# Redesigning a nanobody against a TetR-like protein

The target is a TetR-like C-terminal domain-containing protein from Paenibacillus.

Target sequence: MAFYRNFDSLEQVLEEYFEPIYADIFNKTTLQTNHEQKITDLTKFFHEHSGDFQMAIESEYIQVLYKIFKSHIARLYDKIVPFPDWTGAKRSYWIDFMSAGVFEVWVMWIKNGQKESLEEISALLRLFHK

Starting nanobody, numbered sequentially: QVQLQESGGGLVQAGGSLRLSCAASGSLASVKALGWYRQAPGKQREFVAISFYRLIGYAGSVKGRFTISRDNAKNTVYLQMNSLEPEDTAVYYCNVQIKKVRYWGQGTQVTVSA

All structures and binding outcomes here are predictions from modeled interfaces, not measurements.

## Round 1: F52W and L55I

Problem: What comes of enlarging a CDR2 ring and reshaping a nearby leucine?

Solution: The pair ranks higher than the start and becomes the running best. F52 touched target L10, L14, M55, S59 and Y61. In a shifted pose, W52 meets L14, F18, M55 and A56 and hydrogen-bonds to S59. Binder residue 55 keeps target Y17 and trades M55 for F18. These largely nonpolar partners plausibly suit both newcomers, but their contributions cannot be separated.

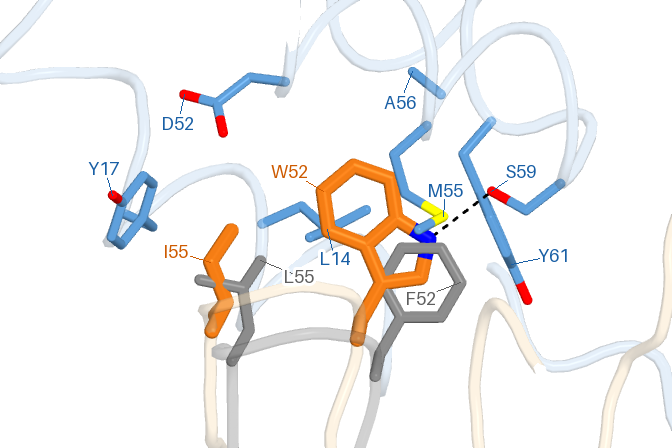
F52W and L55I near target L14, Y17, M55 and S59, with old side chains gray, new ones orange and target residues blue. Only one of the repeated predictions is pictured each time, with dashes for its possible hydrogen bonds; the text follows the consensus of the predictions, so the two can differ.

## Round 2: R54Y

Problem: Can tyrosine replace this CDR2 arginine?

Solution: It comes out behind in the prediction. R54 makes a salt bridge with target D52 and a hydrogen bond to Y17. The variant has no reliable pose, but neutral tyrosine cannot form that bridge, a likely cost.

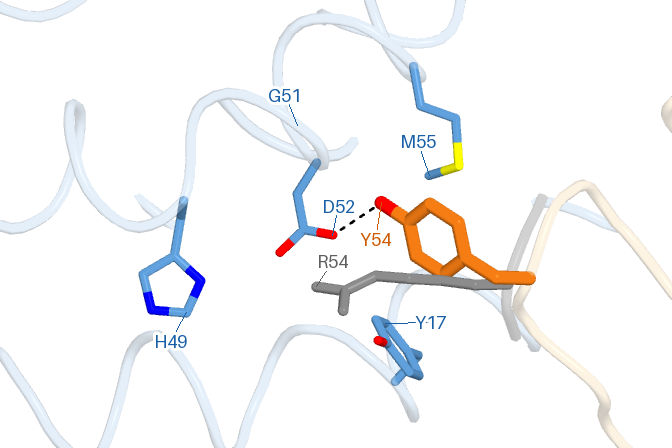
R54Y beside target Y17 and D52.

## Round 3: Y53G and R54G

Problem: What if two neighboring CDR2 side chains are removed?

Solution: The design ranks far lower, and its placement is uncertain. Y53 lay against target G51, D52 and M55, next to the R54 salt bridge. Glycines can supply neither that surface nor the charge, and may also loosen the loop.

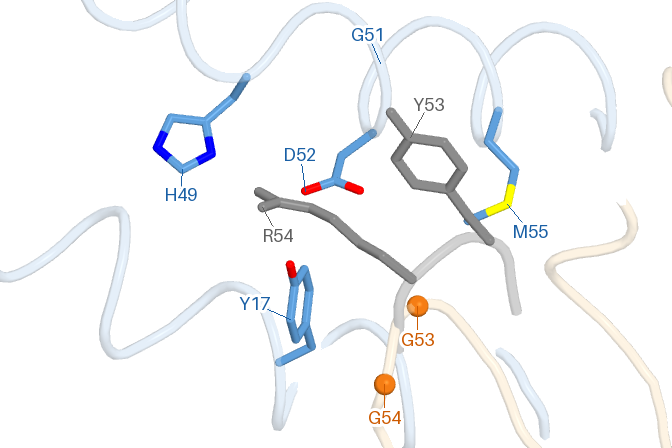
Y53G and R54G near target Y17, G51, D52 and M55.

## Round 4: R102Q

Problem: How does removing a CDR3 charge play out?

Solution: The variant is expected to be a much stronger binder and becomes the running best. R102 hydrogen-bonded to target Y61, whereas Q102 only grazes F7. The nanobody repositions, bringing its V31 against target M55 and E58, with a backbone hydrogen bond to S59. The benefit probably comes from this new seating.

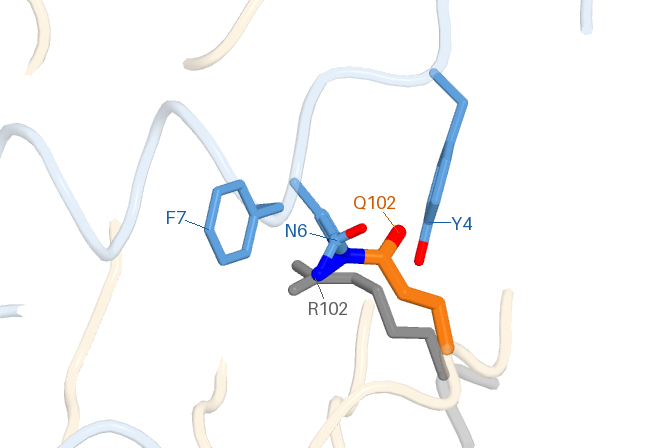
R102Q near target Y4, N6 and F7, with the old binder laid onto the new pose.

## Round 5: W52Y and Q102N

Problem: How do smaller side chains fare at these CDR2 and CDR3 positions?

Solution: Together they are predicted to be highly damaging. Y52 keeps the hydrogen bond to target S59 and adds one to the M55 backbone, but loses A56. N102, like glutamine, only brushes target F7. The pose moves and undoes the contacts binder V31 had gained, which may outweigh the added bond.

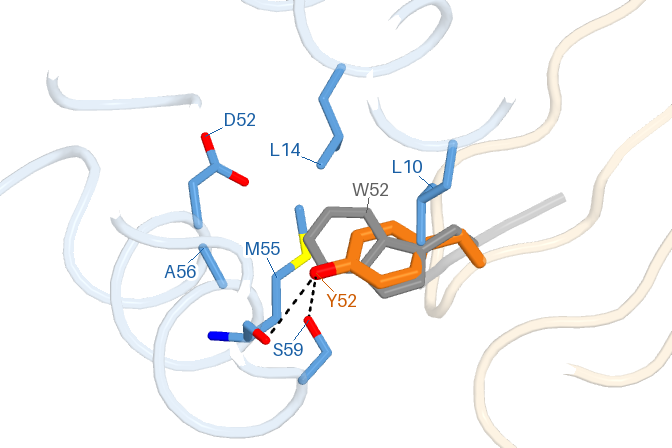
W52Y among target L10, L14, M55, A56 and S59.

## Round 6: Y53S

Problem: Can serine stand in for this CDR2 tyrosine?

Solution: The result is a much poorer predicted binder. S53 touches target M55 but no longer G51 or D52, and binder V31 loses contacts as the pose shifts. A hydroxyl alone apparently cannot replace the broad ring.

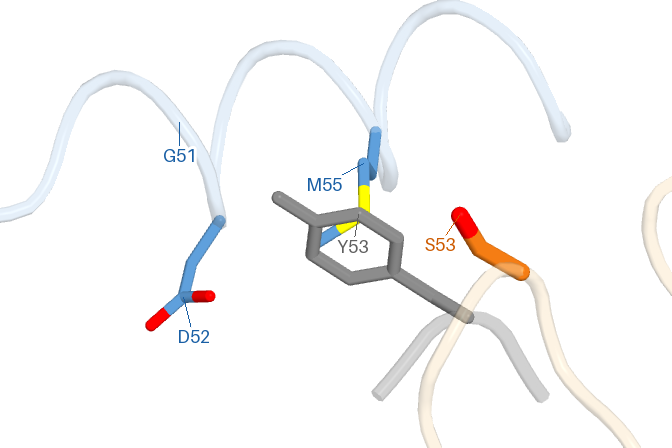
Y53S beside target G51, D52 and M55.

## Round 7: Y53W and G57R

Problem: What happens when two CDR2 side chains grow?

Solution: The design falls far behind in the prediction. W53 keeps tyrosine's partners and adds a hydrogen bond to target D52. Where G57 skimmed target V13, arginine rests on it and forms a salt bridge with E16. Binder V31 and W52 lose packing against target S59, but the contacts hardly explain so large a drop.

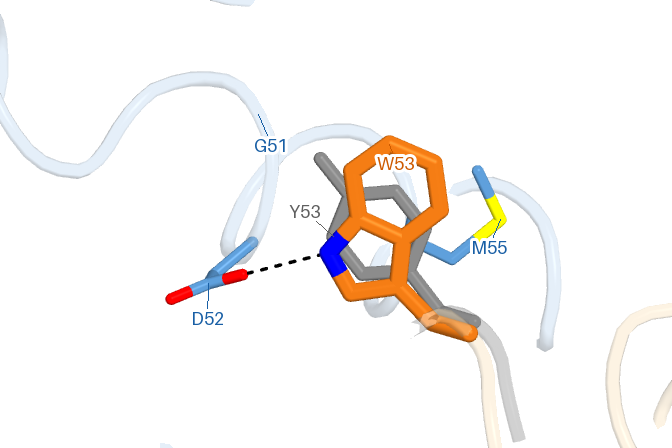
Y53W beside target G51, D52 and M55.

## Round 8: I55M and K99Y

Problem: What do a flexible methionine in CDR2 and a ring in CDR3 bring?

Solution: They rank much lower. The methionine keeps target Y17 but exchanges F18 for V13 and L14. K99 had a salt bridge with target E60, while tyrosine scarcely reaches E58. The pose shifts, costing binder V31 contacts too. Either change could be responsible.

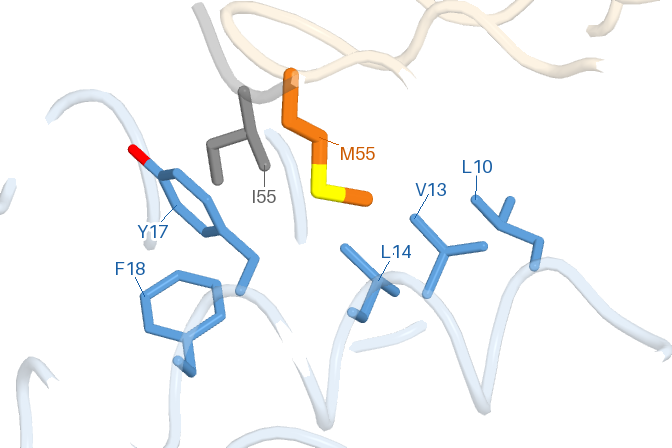
I55M near target V13, L14, Y17 and F18.

## Round 9: S30L

Problem: Does a hydrophobic side chain matter at this CDR1 position?

Solution: The change is predicted to be tolerated, ranking about level, and is not kept. Both residues only graze target M55, so leucine probably buries little extra surface.

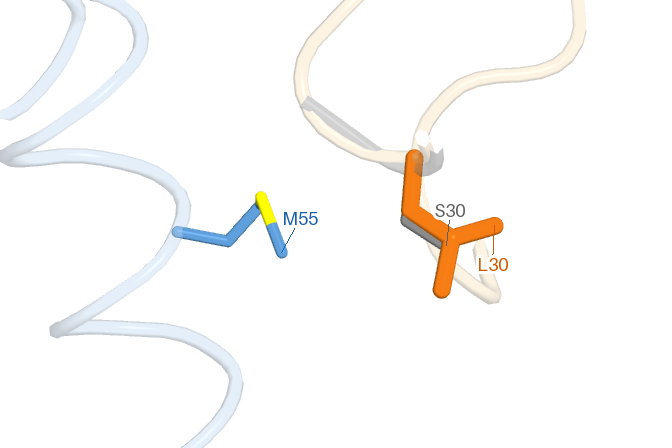
S30L near target M55.

## Round 10: Y53K and Q102K

Problem: What follows from adding a lysine to both CDR2 and CDR3?

Solution: A far weaker binder is expected, with no dependable pose. Y53 covered target G51, D52 and M55, while Q102 lightly touched F7. Losing the ring or restoring charge at 102 could each matter.

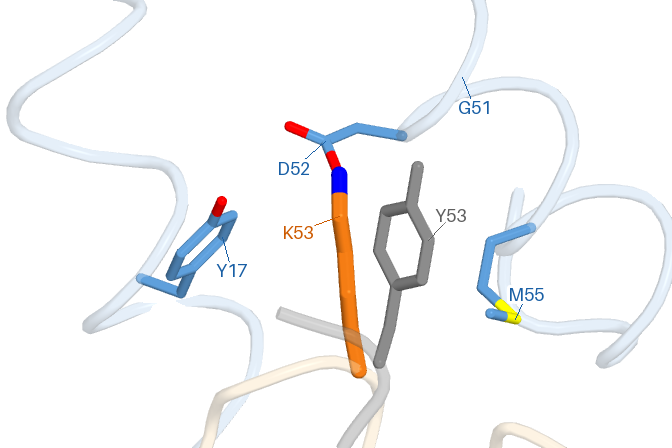
Y53K near target G51, D52 and M55.

## Round 11: V31P and Q102N

Problem: How does a CDR1 proline combine with asparagine in CDR3?

Solution: The pair comes out ahead in the prediction and becomes the running best. Of valine's target partners M55, E58 and S59, P31 keeps only E58, and N102 loses steady contact. Elsewhere, binder Y37 gains target S9 and binder Q97 gains Y61, although the K99 salt bridge goes. Proline may steady the loop, but neither change is isolated.

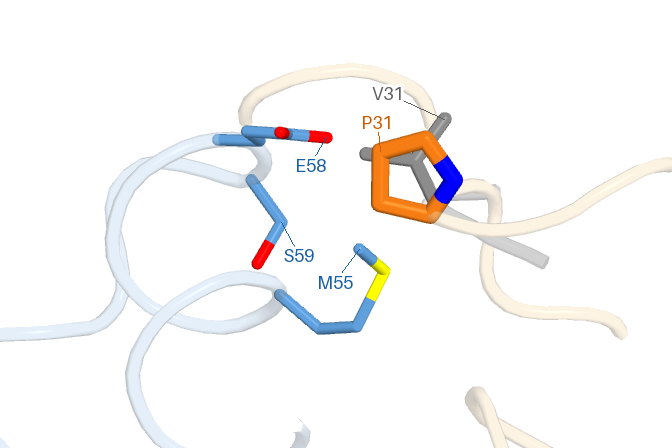
V31P near target M55, E58 and S59.

## Round 12: W52Y

Problem: What does this CDR2 change do alone?

Solution: It ranks far below the running best. Tyrosine again adds a hydrogen bond to the target M55 backbone and loses A56. Binder Y53 also leaves target G51 and D52, and binder I55 leaves F18. Tryptophan's larger ring seems to support the fit of the whole loop.

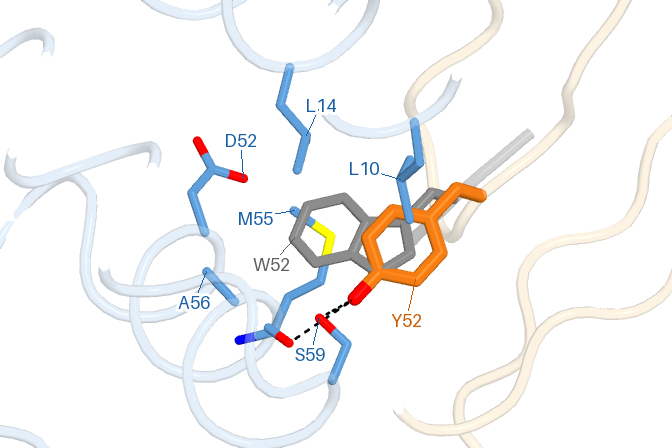
W52Y among target L10, L14, M55, A56 and S59.

## Round 13: K100N

Problem: Can asparagine take over from this CDR3 lysine?

Solution: The change is predicted to be very damaging. K100 lay along target E60 and Y61, whereas N100 makes no lasting contact, and binder Q97 loses Y61 too. Binder K99 regains its salt bridge without rescuing the design, suggesting that lysine's reach matters at 100.

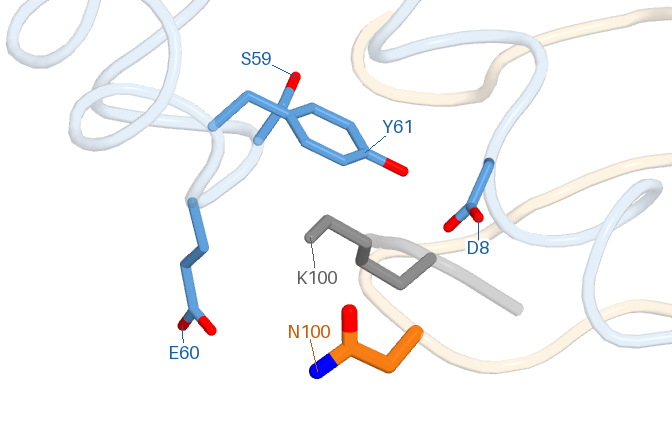
K100N near target E60 and Y61.

## Round 14: I50Y and R54E

Problem: What do an added ring and a reversed charge do in CDR2?

Solution: They yield a far poorer predicted binder. I50 touched target L10 and V13, but tyrosine keeps only L10. E54 loses arginine's bonds to target Y17 and D52, and may be repelled by the aspartate. As the pose shifts, binder Y37 and Y53 also lose contacts. The blame cannot be divided.

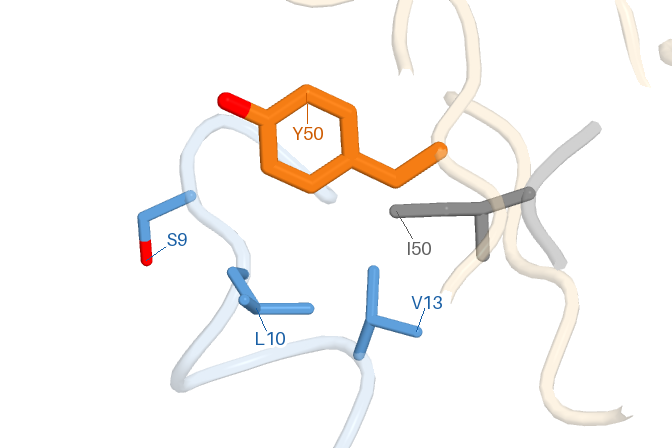
I50Y near target S9, L10 and V13.

## Round 15: Y53G

Problem: What does glycine do here with R54 intact?

Solution: It ranks lower, leaving the running best unchanged. G53 loses target G51 and D52 and hardly touches M55. Binder R54 gains a hydrogen bond to target H49, but binder Y37 leaves S9. As with serine, the missing ring is the likely cost.

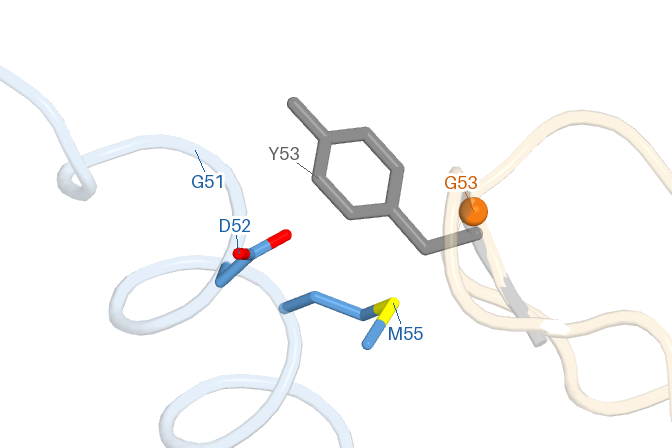
Y53G beside target G51, D52 and M55.

## The final design

The overall best, from round 11, carries V31P, F52W, L55I and R102N. It ranks far above the start, with a confidently predicted interface.

Final sequence: QVQLQESGGGLVQAGGSLRLSCAASGSLASPKALGWYRQAPGKQREFVAISWYRIIGYAGSVKGRFTISRDNAKNTVYLQMNSLEPEDTAVYYCNVQIKKVNYWGQGTQVTVSA

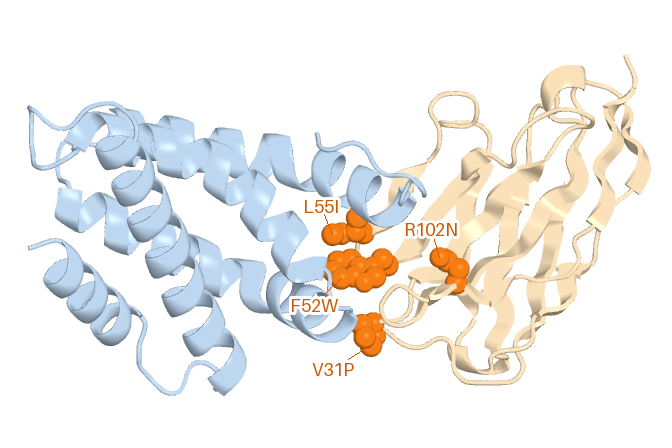
The final complex, with the target pale blue, the binder pale orange and side chains that differ from the start as orange spheres.

## What this target wants

The predictions favor a CDR2 that covers the target's nonpolar helical surface: tryptophan at 52 against L10, L14, M55 and A56, tyrosine at 53 across G51, D52 and M55, and a positive arginine at 54 for D52 and Y17. Branched hydrophobic isoleucines at 50 and 55 meet target L10, V13, Y17 and F18, though neither is tested alone.

Around this core, framework Y37 and F47 meet target S9, and binder P31 touches E58. In CDR3, Q97, K99 and K100 cover target E60 and Y61, with a long lysine favored at 100 and a neutral amide at 102.

The predictions argue against tyrosine at 52, small residues at 53, losing arginine at 54 and asparagine at 100. An added hydrogen bond or salt bridge is no guarantee of stronger predicted binding, especially when neighboring packing is lost.